# Substitutions in a nanobody against a DUF3088 domain-containing protein

The target is a DUF3088 domain-containing protein from Bacteroidota.

Target sequence: MIQLFLLNPDFIDPKADKNGTVYYCPDCAIIEGILSYYPELRKELDIVYVDFETPRTGIVALIGEENQGSPVVIISKEETHNVDVSYFTAYGDVLFINSTTLIAKFLSEKYNVGLMHP

Starting nanobody, numbered sequentially along the chain: QVQLVESGGGSVQAGGSLRLSCAASGSTSLISIVGWFRQAPGKEREGVAALFILTDFTYYADSVKGRFTVSLDNAKNTVYLQMNSLKPEDTALYYCAASENFFPDYLAPSQYQYWGQGTQVTVSA

A model of the two together, with the target as the first chain:
């Protein structure tokens, strides 16, 4: 199963301000928009929502502490059938993408949904 | 594919100013954050400043806060680092970097997917 990690919205970030302002991740919002346009994708993906705070243990367990950004797609090396993996990053037994542009490209190519306009 | 090219480095005396430029080209529409980093000889690369493209929110390392300002010229796809009141300890190779990903340590190099080649800044006593 291909995993897609997204950040839960409505988080507080003390580095951004001390006023308790509630935020969402703009990069994750782009991917949520794709999922909203093509809801059948939710059946194809193991979508995991993680909290803002580090350590993001589900991500860390798969791709290490240095790669805790979101959104991120993680696939096993055995799930590369019909996928161009030339732009994936290898980590142990998995491959991952942590670029929103490349995640959108992956979804379009793997599942034959619309391509993000340049 | 994003290409980043730094310019504006050079030599100045302590107390002086420099403005670095980071020109971005290629598929830049989804870049969320641009960061400035530096690496002095024998030291690890450290984050200096970050700018969120959509909102113009800025974040600075404590060592440069109040002296450095990061800004964006959307029309030119260029991010600037204005460095004032320069000190010898600011001597380093300065890099710009860009991210299409979100991680709350805005100054962590591992958050950034695209990197320039760097521009040297030398501050003499």
């Amino acid at each position: 199963m291909i995993q897609l990690f997204l950040l839960n919205p409505d988080f507080i970030d003390p580095k951004a301000d001390k006023n308790g302002t509630v935020y969402y991740c703009p990069d994750c919002a782009i991917i949520e928009g794709i999922l909203s346009y093509y809801p059948e994708l939710r059946k194809e993906l193991d979508i995991v929502y993680v909290d803002f705070e580090t350590p993001r243990t589900g991500i860390v367990a798969l791709i290490g502490e240095e790669n805790q950004g979101s959104p991120v797609v993680i696939i096993s090396k055995e799930e590369t059938h019909n996928v161009d993996v030339s732009y994936f990053t290898a980590y142990g037994d998995v491959l991952f993408i942590n670029s929103t542009t490349l995640i959108a490209k992956f979804l379009s190519e793997k599942y034959n949904v619309g391509l993000m306009h340049p | 594919q994003v290409q980043l090219v730094e310019s504006g480095g050079g030599s100045v005396q302590a107390g002086g100013s420099l403005r670095l430029s980071c020109a971005a080209s290629g598929s830049t529409s989804l870049i969320s954050i641009v960061g400035w980093f530096r690496q002095a000889p024998g030291k690890e690369r450290e984050g200096v400043a970050a700018l969120f493209i959509l909102t113009d929110f800025t974040y600075y390392a404590d060592s440069v806060k109040g002296r450095f300002t990061v800004s964006l010229d959307n029309a030119k796809n260029t991010v600037y680092l204005q460095m004032n009141s320069l000190k010898p300890e600011d001597t380093a190779l300065y890099y710009c970097a860009a991210s299409e990903n979100f991680f709350p340590d805005y100054l962590a190099p591992s958050q950034y997917q695209y990197w320039g080649q760097g521009t040297q800044v030398t501050v003499s006593a």

All structures and binding effects here are computed, not measured.

## Design 1: F52Y/Q111E

With F52Y/Q111E installed, the nanobody is predicted to be a better binder than the starting design. In CDR2, binder F52 has no stable contact, whereas Y52 rests against target P26. In CDR3, Q111 only grazes target E66 and G69, while E111 lies against target N67 and Q68 and hydrogen-bonds to the backbone of Q68 and G69.

A carboxylate is a good partner for backbone NH groups, which may suit this loop, but either substitution could supply the gain. Both carry forward into the reference, the best design so far.

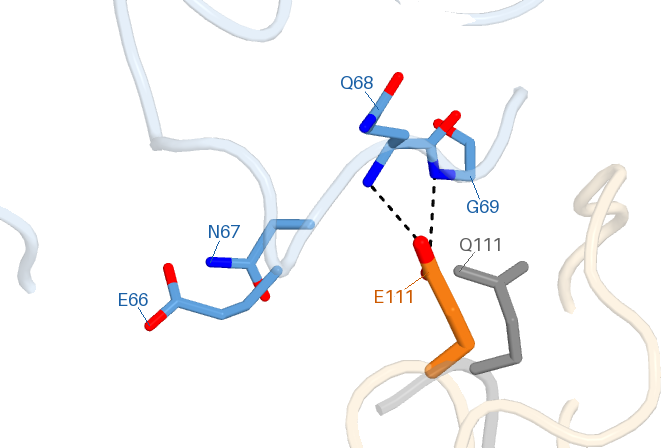
Q111E beside target E66, N67, Q68 and G69, with the old side chain gray, the new one orange and target residues blue. Throughout, dashed lines are the polar contacts of just the one model drawn; the text counts only contacts that most of the models share.

## Design 2: E100L/Q113K

The E100L/Q113K pair greatly enhances predicted affinity. In CDR3, binder E100 hydrogen-bonds with target S99, T100 and T101; L100 gives up those bonds and simply leans on target S99. Binder Q113 bonds to target N98, whereas K113 reaches target N67 and the backbone of E66. Binder S29 and Y52 also gain hydrogen bonds, to target T101 and D27 respectively.

Leucine may avoid the cost of partly burying a charge, and lysine may suit the acidic neighbourhood of target E66. Their contributions cannot be separated, and both join the reference.

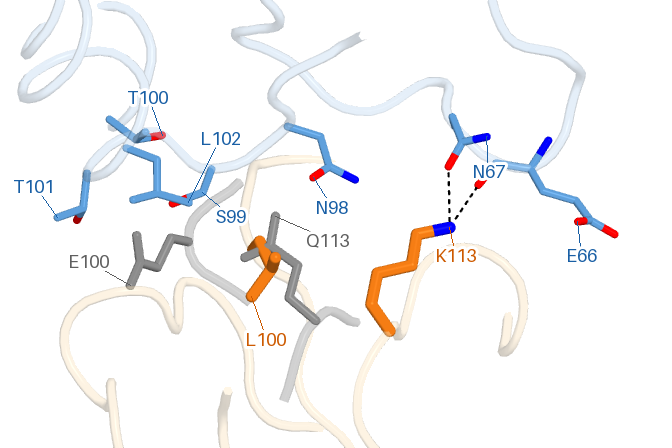
E100L/Q113K with target E66, N67 and N98 through L102.

## Design 3: Y59W

Relative to the reference, Y59W reduces predicted binding. Either ring at this CDR2 position lies against target K15, so the contacts do not explain the loss. The bulkier indole may fit less comfortably along the lysine. Y59 stays.

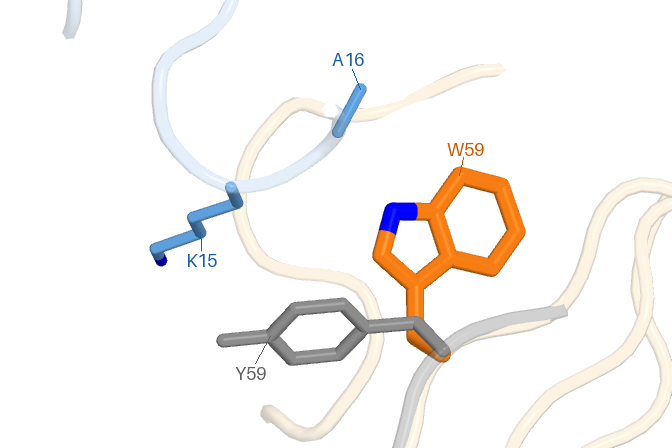
Y59W beside target K15 and A16.

## Design 4: S29D

For S29D, we'd expect binding on par with the reference. This CDR1 residue hydrogen-bonds to target T101 through its backbone, and aspartate keeps that bond. A main-chain contact can survive a change of side chain, which probably explains why the added charge matters little. The reference keeps S29.

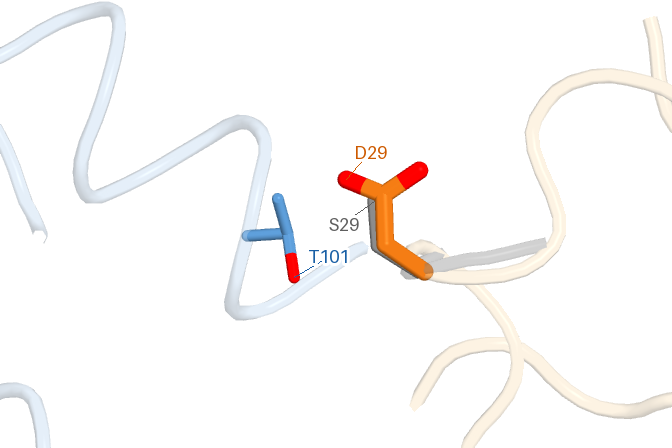
S29D beside target T101.

## Design 5: S29P

Given S29P, the nanobody is predicted to bind about as well as the reference. Proline, which has no backbone NH, loses the bond to target T101 and touches target L102 instead. Neighbouring binder L30 picks up a backbone bond to T101, so the loop appears to compensate by shifting its hold on this helix. The substitution is not kept.

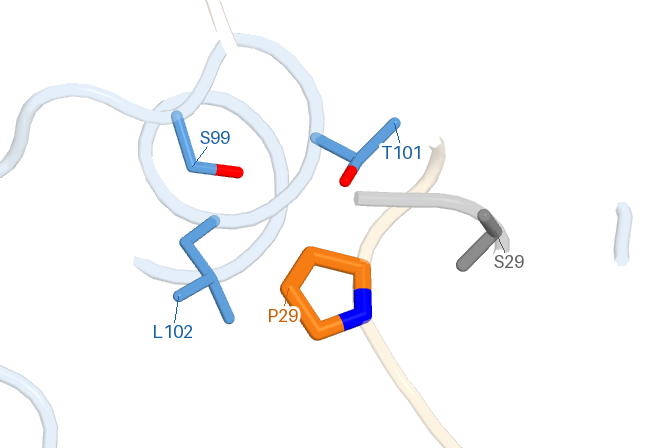
S29P with target S99, T101 and L102.

## Design 6: F102P

The model suggests that F102P leaves affinity far lower than before. Binder F102, in CDR3, nestles among target L7, F11, C25 and F52. Proline keeps the backbone bond to target S70 but loses this whole hydrophobic cluster, touching target D27 instead. Binder S32 and Y52 also lose their bonds to D27.

Proline's small ring probably cannot fill the space that the phenyl group occupies, and it may also strain the loop. F102 stays.

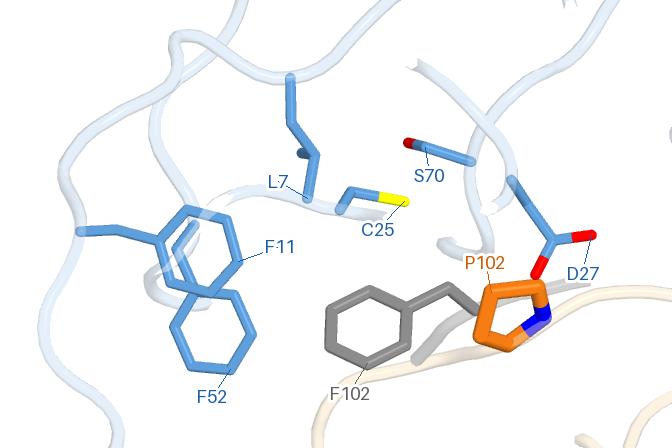
F102P with target L7, F11, C25, D27, F52 and S70.

## Design 7: N101Q/S110K

With N101Q/S110K installed in CDR3, the nanobody is predicted to be a far poorer binder. Binder N101 hydrogen-bonds to the backbone of target G69, P71 and N98; of these bonds, Q101 retains only that to G69. Binder S110 sits against target E66, which K110 scarcely reaches despite its opposite charge. Bonds from binder S29, S32 and Y52 disappear too.

Glutamine's extra methylene plausibly pushes the amide out of register with the target backbone, although the lysine may share the blame. Neither is kept.

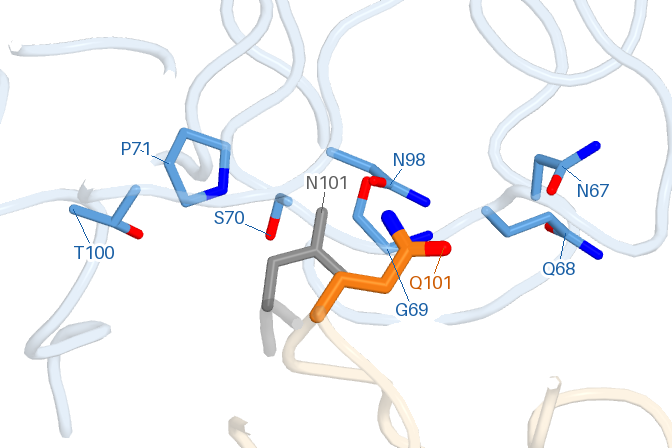
N101Q with target N67 through P71, N98 and T100.

## Design 8: S29V/F57A

The S29V/F57A pair sharply reduces predicted affinity. Binder V29 keeps the backbone bond to target T101 and also nestles against that residue. In CDR2, trimming F57 to alanine removes its contact with target A16, and binder Y59 and Y106 both lose touch with target K15.

Because position 29 tolerates aspartate and proline, the missing ring is the likelier cause, though this design does not isolate it. The reference is unchanged.

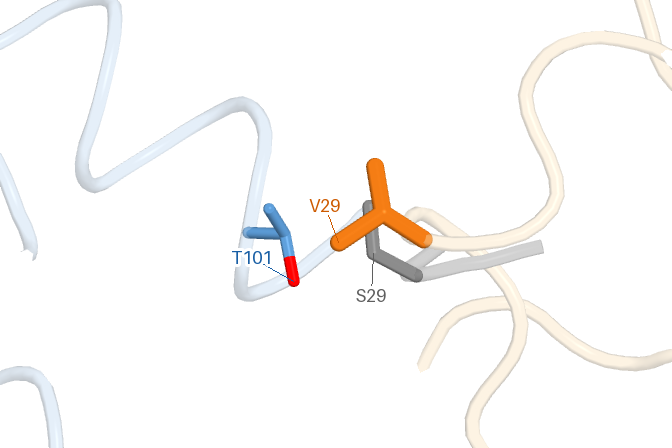
S29V beside target T101.

## Design 9: L30I/E111Q

Relative to the reference, L30I/E111Q does essentially nothing to predicted binding. In CDR1, I30 keeps leucine's contact with target L102 but loses target T101. Binder E111 bonds to the backbone of target N67, Q68 and G69, while Q111 bonds to that of E65, E66 and Q68.

This target loop seems to accept a neutral polar partner as well as a charged one, unless the two substitutions offset each other. Neither carries forward.

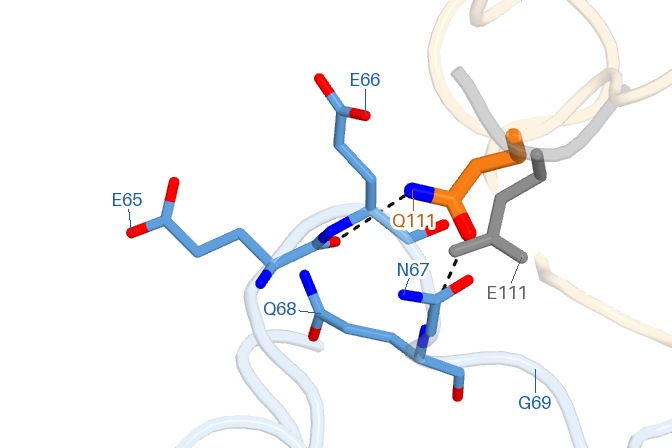
E111Q along target E65 through G69.

## Design 10: F57L

For F57L, we'd expect weaker binding than the reference's. Binder L57 still touches target A16, so no lost contact accounts for the drop. A broad, flat ring may cover this loop better than a branched side chain, a reading that also fits the alanine in Design 8. F57 stays.

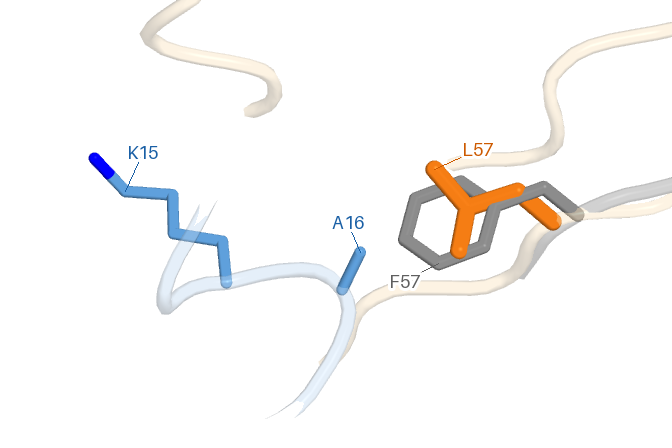
F57L beside target K15 and A16.

## Design 11: K113V

Given K113V, the nanobody is expected to bind less well. Binder K113 hydrogen-bonds to target N67 and the backbone of E66, whereas valine merely brushes target N98. Short and nonpolar, it offers neither lysine's reach nor its charged amino group, which probably explains the loss. K113 stays.

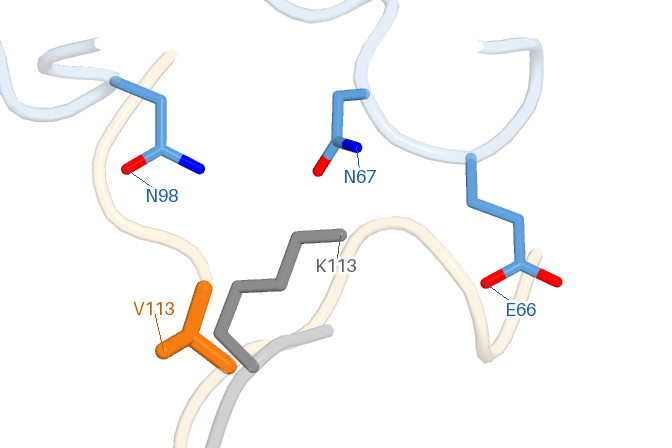
K113V with target E66, N67 and N98.

## Design 12: N101L/F103N

The model suggests that N101L/F103N leaves affinity far lower than before. In the reference, binder N101 bonds to the target backbone while F103 lies across target T54, Q68 and G69. The variant cannot be placed reliably on the target, so its contacts are unknown.

Leucine's side chain cannot form hydrogen bonds, and asparagine lacks phenylalanine's broad nonpolar face. Either change could be damaging, and neither is kept.

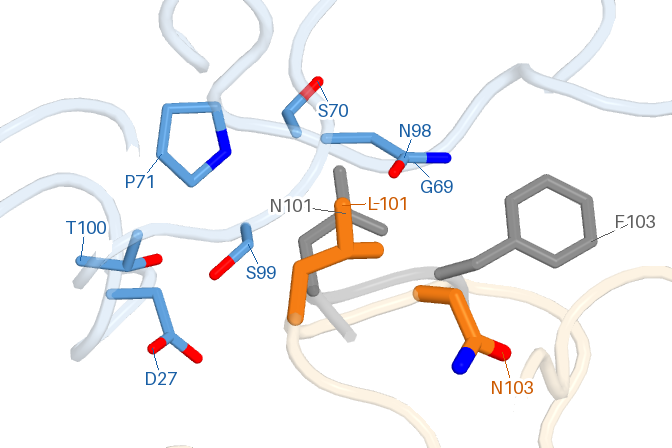
N101L/F103N with target D27, G69 through P71 and N98 through T100.

## Design 13: S99L

With S99L installed, the nanobody is predicted to be a better binder. Neither serine nor leucine at this CDR3 position makes a lasting contact with the target. The gains appear elsewhere: binder L100 forms a backbone bond with target T100, binder F103 meets target R56, and binder E111 meets target E66.

The effect is presumably indirect, perhaps because leucine steadies CDR3 in a favorable shape. The L100 bond alone is unlikely to explain it, since it also appears in designs predicted to be weaker. S99L joins the reference.

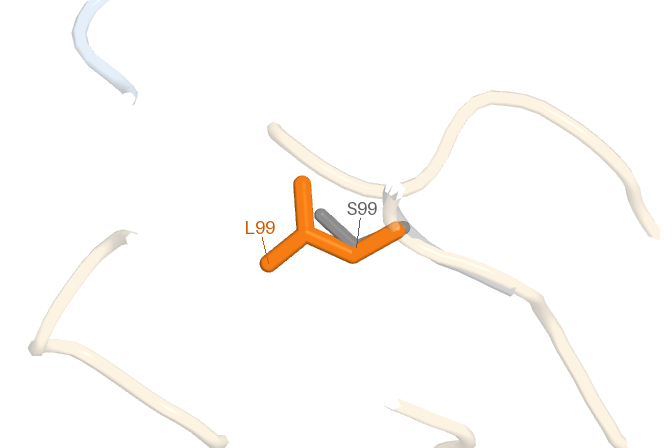
S99L in the binder, with no target residue near enough to be drawn.

## Design 14: P104I

The P104I substitution reduces predicted affinity. In CDR3, I104 keeps proline's contact with target F52 and adds a backbone bond to target K15, while binder E111 no longer lies against target Q68. These mixed changes give no clear explanation. Proline's rigidity may help shape the loop and be worth more than the added bond. P104 stays.

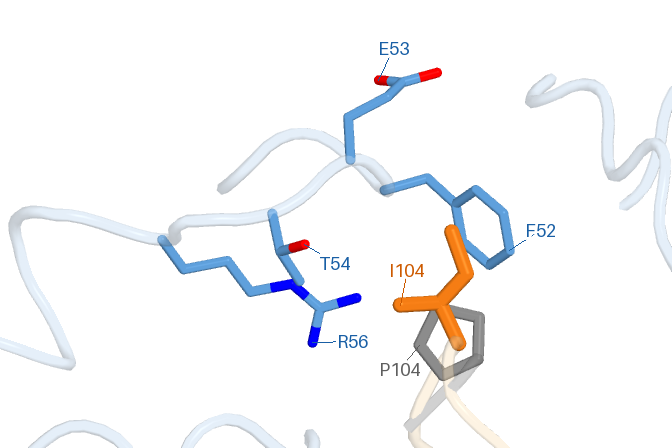
P104I with target F52, E53, T54 and R56.

## Design 15: S29G/N101E

Relative to the reference, S29G/N101E greatly reduces predicted binding. The modelled complex is too uncertain to show what becomes of binder S29's bond to target T101, or binder N101's bonds to target G69, P71 and N98.

Glutamate is longer than asparagine, is charged and cannot donate side-chain hydrogen bonds, so it probably suits this site poorly. Glycine may also loosen CDR1. Neither is kept.

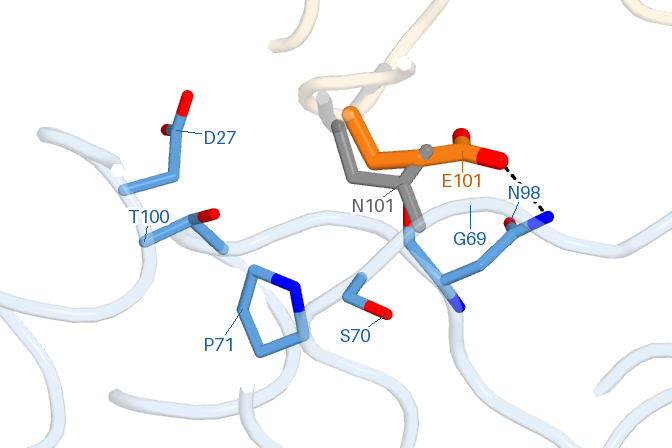
N101E with target D27, G69, S70, P71, N98 and T100.

## The final design

The best design overall is Design 13, which carries F52Y/S99L/E100L/Q111E/Q113K. It is predicted to bind far better than the starting nanobody, and its interface is modelled with confidence.

Final sequence: QVQLVESGGGSVQAGGSLRLSCAASGSTSLISIVGWFRQAPGKEREGVAALYILTDFTYYADSVKGRFTVSLDNAKNTVYLQMNSLKPEDTALYYCAALLNFFPDYLAPSEYKYWGQGTQVTVSA

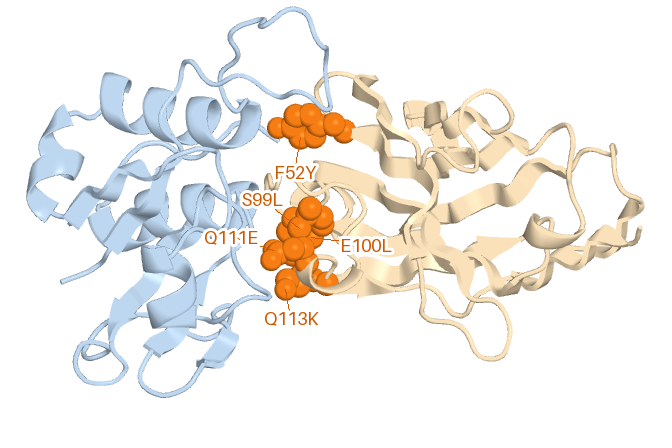
The final complex, with the target pale blue, the binder pale orange and side chains that differ from the start as orange spheres.

## What this target wants from a binder

The predictions favor an interface carried mainly by CDR3. At its centre, binder F102 supplies a large hydrophobic ring for target L7, F11, C25 and F52, and binder N101 supplies a short amide for the backbone of target G69, P71 and N98. Every design that replaces N101 fares far worse, although each carries a second substitution. Around this core, the favored binder has leucines at 99 and 100, phenylalanine at 103 and proline at 104.

Along target E66 through G69, the predictions favor long polar side chains: lysine at binder position 113, and glutamate or perhaps glutamine at 111. In CDR2 they favor aromatic rings, with binder F57 and Y59 against target A16 and K15. Binder Y52 meets target P26 and D27, though its own contribution is not isolated.

The changes to avoid are losing the aromatic ring at binder position 102, lengthening 101, replacing P104 with isoleucine, shrinking F57, enlarging Y59 and putting a short nonpolar residue at 113. Binder position 29 accepts aspartate or proline, but neither brings a predicted gain.